Researcher: A glutamate on one helix of our target, a DUF86 domain-containing protein from Alphaproteobacteria, sits against the backbone of a nanobody loop.

The target is: MGRTVLLRLSDIMDAISGIEAVIGQASFKSYTDNWGMQRAVERGLEIISEASRHIPDDLKELAPDIPWRQIAAIGNLLRHEYQRTDVRATWNIVGEHLPPLAAAIRLLTAEAERQERE

The starting nanobody is: QLQLVESGGGLVQAGGSLRLSCTASGRIYVMGWFRQGPGKEREFVASIYRRVGSTYYADSVKGRFTISRDNAKNTLYLQMNSLKSEDTAVYYCAKINALFIGEYIPLDDEDIVWGKGTRVTVSS

How do they meet?

Modeller: That glutamate is E96, with each chain numbered sequentially rather than by an antibody scheme. The binder's CDR2 loop hydrogen-bonds to it and to target N92, while CDR3 covers a hydrophobic patch around target I71, I74 and I93. All structures and outcomes here come from a computed assessment of the interface, with nothing measured at the bench. Each mutant is compared with the working design, the best so far.

Researcher: What does Y104→I do in CDR3?

Modeller: It is predicted to be damaging. The tyrosine rests against target Y82, and the mutant cannot be placed reliably. Isoleucine may be a poor substitute in that aromatic pairing.

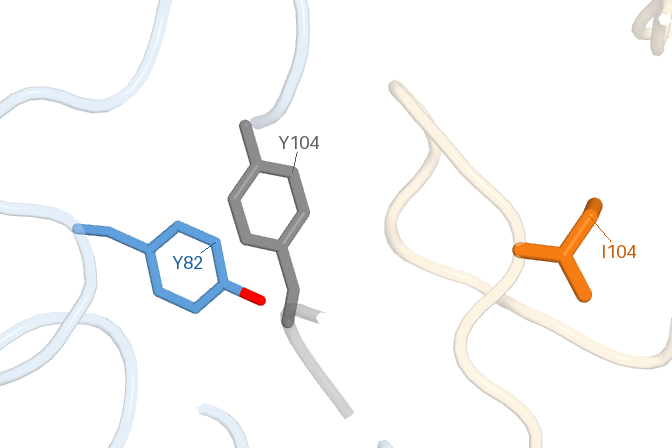
Y104→I overlaid on the earlier pose near target Y82, with the old side chain gray, the new one orange and target residues blue. In every panel, a dashed line is a polar contact in that particular model; the discussion ignores those that don't recur across predictions.

Researcher: And Y49→H, in CDR2?

Modeller: The modelled interaction gets much weaker. Binder Y49 lies against target N92 and E96. The smaller, more polar histidine may cover them poorly, though there is no dependable pose to inspect.

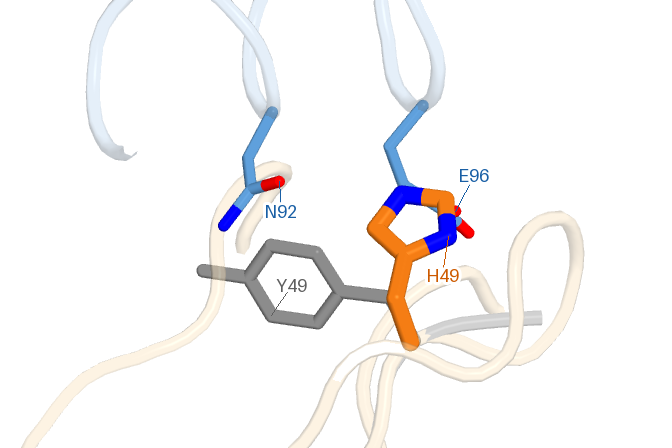
Y49→H overlaid on the earlier pose, beside target N92 and E96.

Researcher: What about Y49→P?

Modeller: It is far inferior by the score, and its placement is uncertain. Proline probably gives up the same packing, and its constrained backbone could distort the start of the loop.

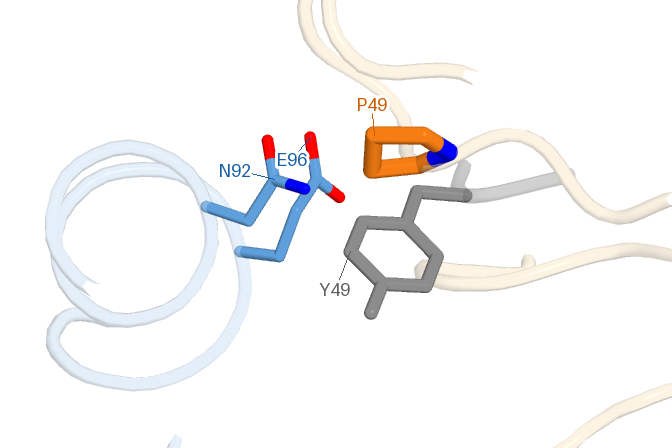
Y49→P with target N92 and E96.

Researcher: How does D111→W fare, late in CDR3?

Modeller: The modelled interaction weakens. The aspartate forms a salt bridge with target R69, which neutral tryptophan cannot reproduce. That loss is a plausible cause, but no trustworthy pose emerges.

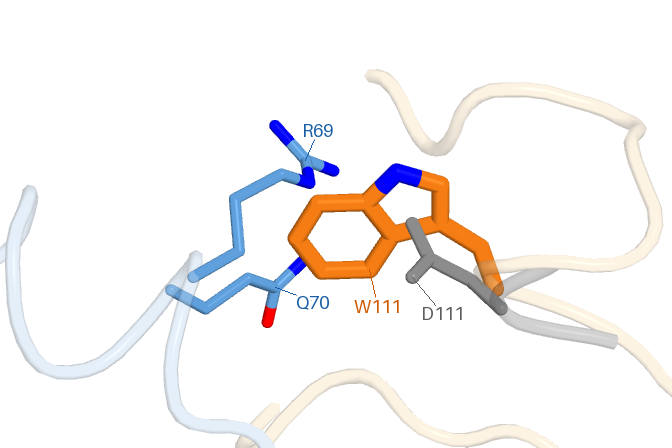
D111→W overlaid on the earlier pose, near target R69 and Q70.

Researcher: And V52→G + F100→I, spanning CDR2 and CDR3?

Modeller: The pair is predicted to be severely damaging. Binder V52 touches target G95 and E96, while binder F100 meets target Y82, A89 and I93. Both mutations remove nonpolar surface, but the mutant has no settled pose and neither can be blamed alone.

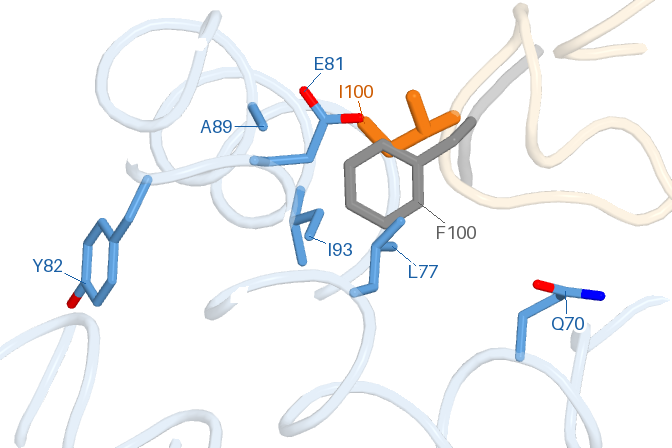
F100→I among target residues including Y82, A89 and I93.

Researcher: What happens with L99→I in CDR3?

Modeller: It is inferior by the score. The leucine nestles among target P67, Q70, I71, I74, I93 and H97. Isoleucine branches closer to the backbone and may reach that pocket less well, although its position is unresolved.

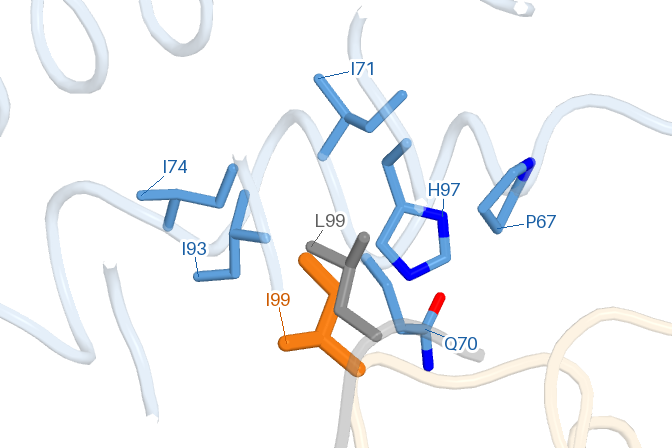
L99→I with target P67, Q70, I71, I74, I93 and H97.

Researcher: And V52→W?

Modeller: That is predicted to be damaging, with no reliable placement. Besides its packing, the valine makes a backbone hydrogen bond to target E96. A bulky indole might obstruct so close an approach.

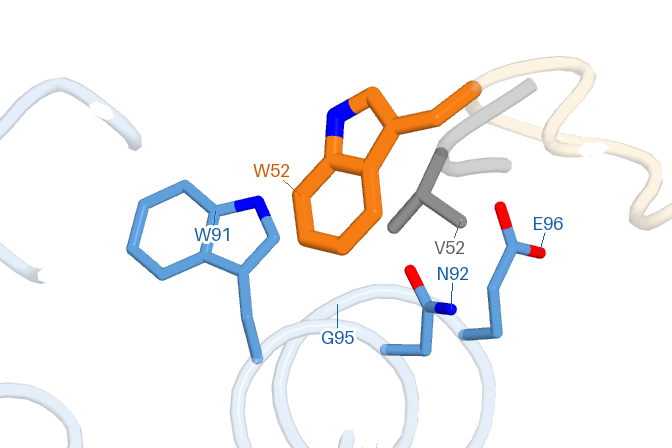
V52→W beside target W91, N92, G95 and E96.

Researcher: What about S54→W, further along CDR2?

Modeller: The modelled interaction gets weaker. Serine's small hydroxyl hydrogen-bonds to target N92. Tryptophan probably sacrifices that bond and adds crowding, but the pose is too uncertain to confirm it.

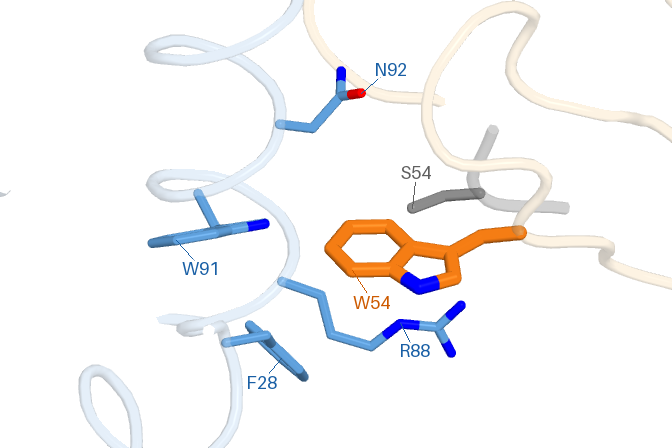
S54→W near target F28, R88, W91 and N92.

Researcher: What about L99→W?

Modeller: It is predicted to be advantageous and becomes the working design. Tryptophan keeps most of leucine's neighbours and also reaches target L98 and L101, suggesting that the pocket has room for a larger hydrophobic group. Elsewhere, binder I101 gains contact with target I74, while binder I105 leaves target Q70 and L77.

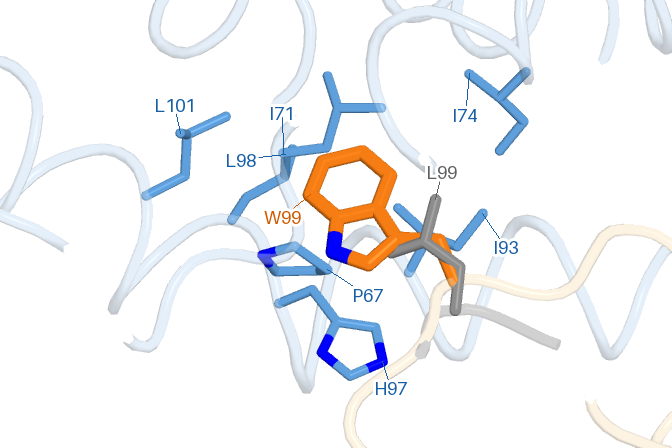
L99→W among target P67, I71, I74, I93, H97, L98 and L101.

Researcher: How does Y29→H + F100→L fare, in CDR1 and CDR3?

Modeller: The modelled interaction gets stronger, and both are carried forward. Histidine retains tyrosine's packing against target E96 and P100 and adds a hydrogen bond to E96. Leucine settles against target I74 and I93, whereas the phenylalanine by now only grazes target A89 and I93. Either mutation, or both, could be responsible.

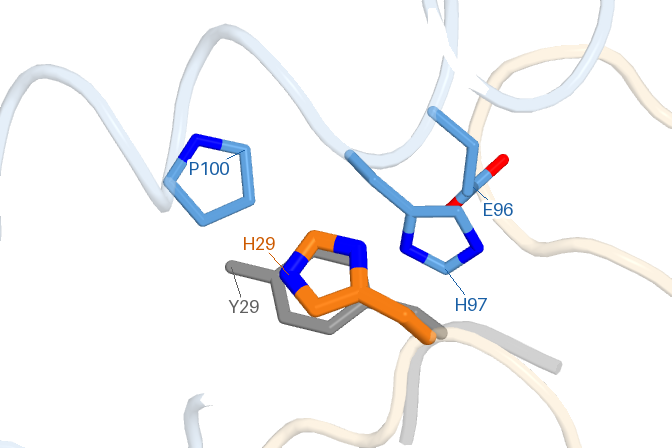
Y29→H beside target E96, H97 and P100.

Researcher: And R50→T in CDR2?

Modeller: It is inferior by the score. The backbone hydrogen bond to target E96 survives and threonine adds another bond to it, so the contacts do not explain the result. Losing positive charge near the glutamate may matter.

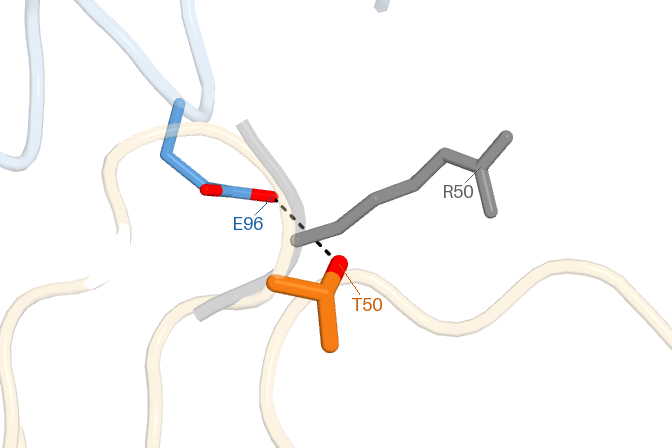
R50→T with target E96.

Researcher: What does Y104→S do?

Modeller: It is superior by the score and joins the working design. At this stage the tyrosine touches target L77 and hydrogen-bonds to the backbone of target R84, whereas serine makes no lasting contact. Binder I101 returns to target I74, as binder L100 and I105 lose their packing. These contacts offer no clear explanation. Perhaps a small polar residue lets the loop settle in a way isoleucine does not, though that mutant has a different background.

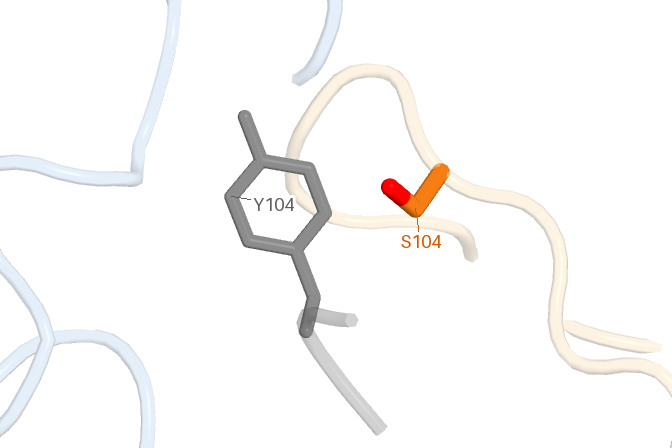
Y104→S with the old binder overlaid on the new pose and no target residue near enough to draw.

Researcher: And its neighbour, I105→Y?

Modeller: It is predicted to be damaging. The isoleucine has no consistent partner, while tyrosine reaches target L77. Binder L100 regains target I93, but binder I101 loses target I74, which may be an unfavorable exchange.

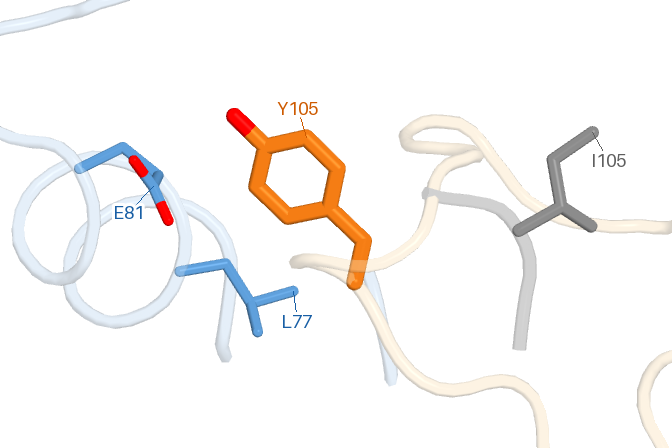
I105→Y near target L77 and E81, with the old binder overlaid on the new pose.

Researcher: What happens with R50→W?

Modeller: The modelled interaction gets far weaker. The backbone bond to target E96 persists, but binder H29 loses its hydrogen bond to that glutamate, and binder K95 its salt bridge with target D65. Like threonine, tryptophan removes a positive charge, and its bulk may also shift the interface.

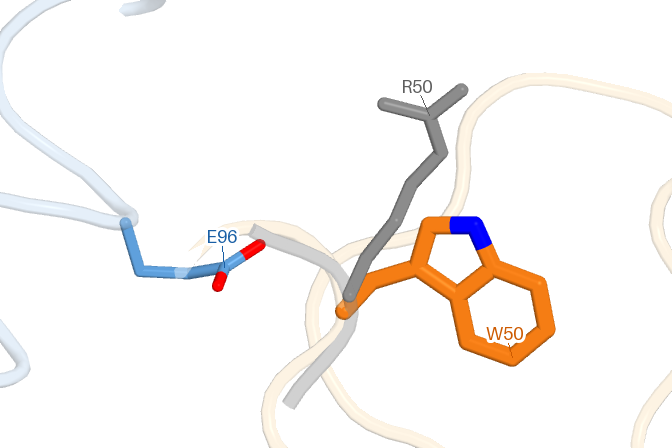
R50→W with target E96.

Researcher: How about H29→D + N97→L?

Modeller: Together they are predicted to be strongly damaging. Aspartate replaces histidine's hydrogen bond to target E96 with a nearby negative charge. In CDR3, leucine rests on target D65 and P67, which asparagine only brushes. Repulsion is a plausible cause, but neither mutation is isolated.

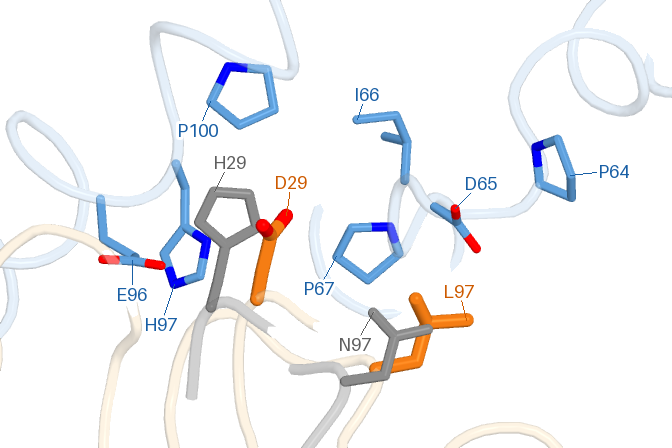
H29→D + N97→L with target residues including D65, P67, E96 and P100.

Researcher: And Y49→F + N97→Q?

Modeller: That mutant is inferior by the score. Phenylalanine preserves tyrosine's packing against target N92 and E96, and the longer glutamine touches target D65 and hydrogen-bonds to the backbone of target P64. Those contacts leave the decline unexplained, though binder L100 displaces I101 at target I74.

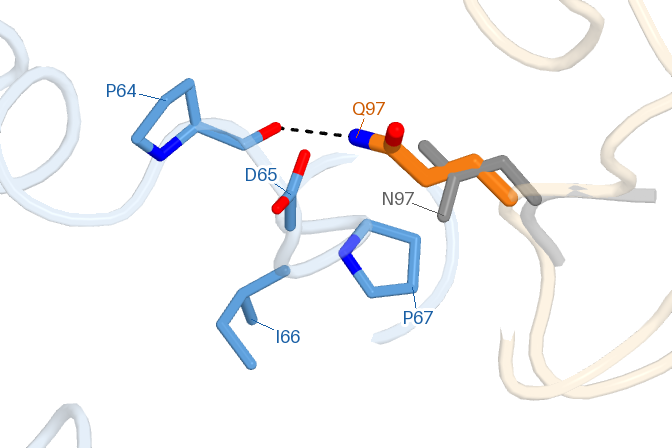
N97→Q beside target P64, D65, I66 and P67.

Researcher: Which design comes out best overall?

Modeller: The one carrying Y29→H + L99→W + F100→L + Y104→S. It is far superior to the start by the score, with moderate confidence in its predicted interface.

Its sequence is: QLQLVESGGGLVQAGGSLRLSCTASGRIHVMGWFRQGPGKEREFVASIYRRVGSTYYADSVKGRFTISRDNAKNTLYLQMNSLKSEDTAVYYCAKINAWLIGESIPLDDEDIVWGKGTRVTVSS

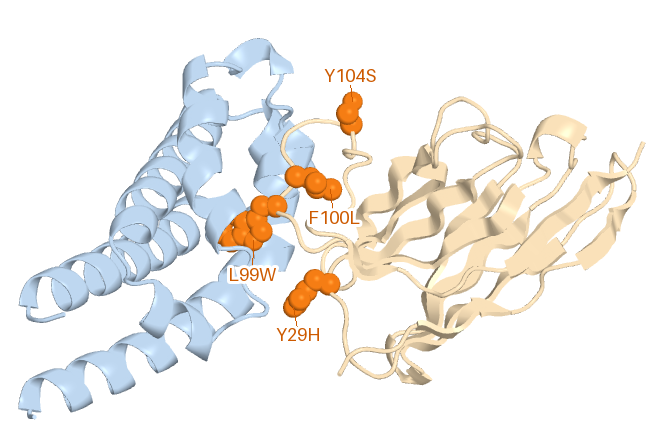
The final complex, with the target pale blue, the binder pale orange and side chains that differ from the start as orange spheres.

Researcher: What does this target want from a binder?

Modeller: The predictions favor a large aromatic at binder position 99, with tryptophan filling the pocket lined by target I71, I74, I93, L98 and L101. Beside it, they favor hydrophobic binder I101 against target I74 and, in this background, a small polar residue at 104.

Around target E96 and N92, they favor hydrogen bonds and close packing. On the binder, that means keeping tyrosine at 49, arginine at 50, compact valine at 52 and serine at 54. Histidine at 29 is favored together with leucine at 100. Binder R51 and Y56 add hydrogen bonds, and binder K95 pairs with target D65, though no mutant tests them.

The predictions argue against tryptophan at binder positions 50, 52, 54 or 111, histidine or proline at 49, isoleucine at 99, and probably negative charge facing target E96. An extra local contact is no guarantee of a stronger modelled interaction, particularly when contacts elsewhere are lost.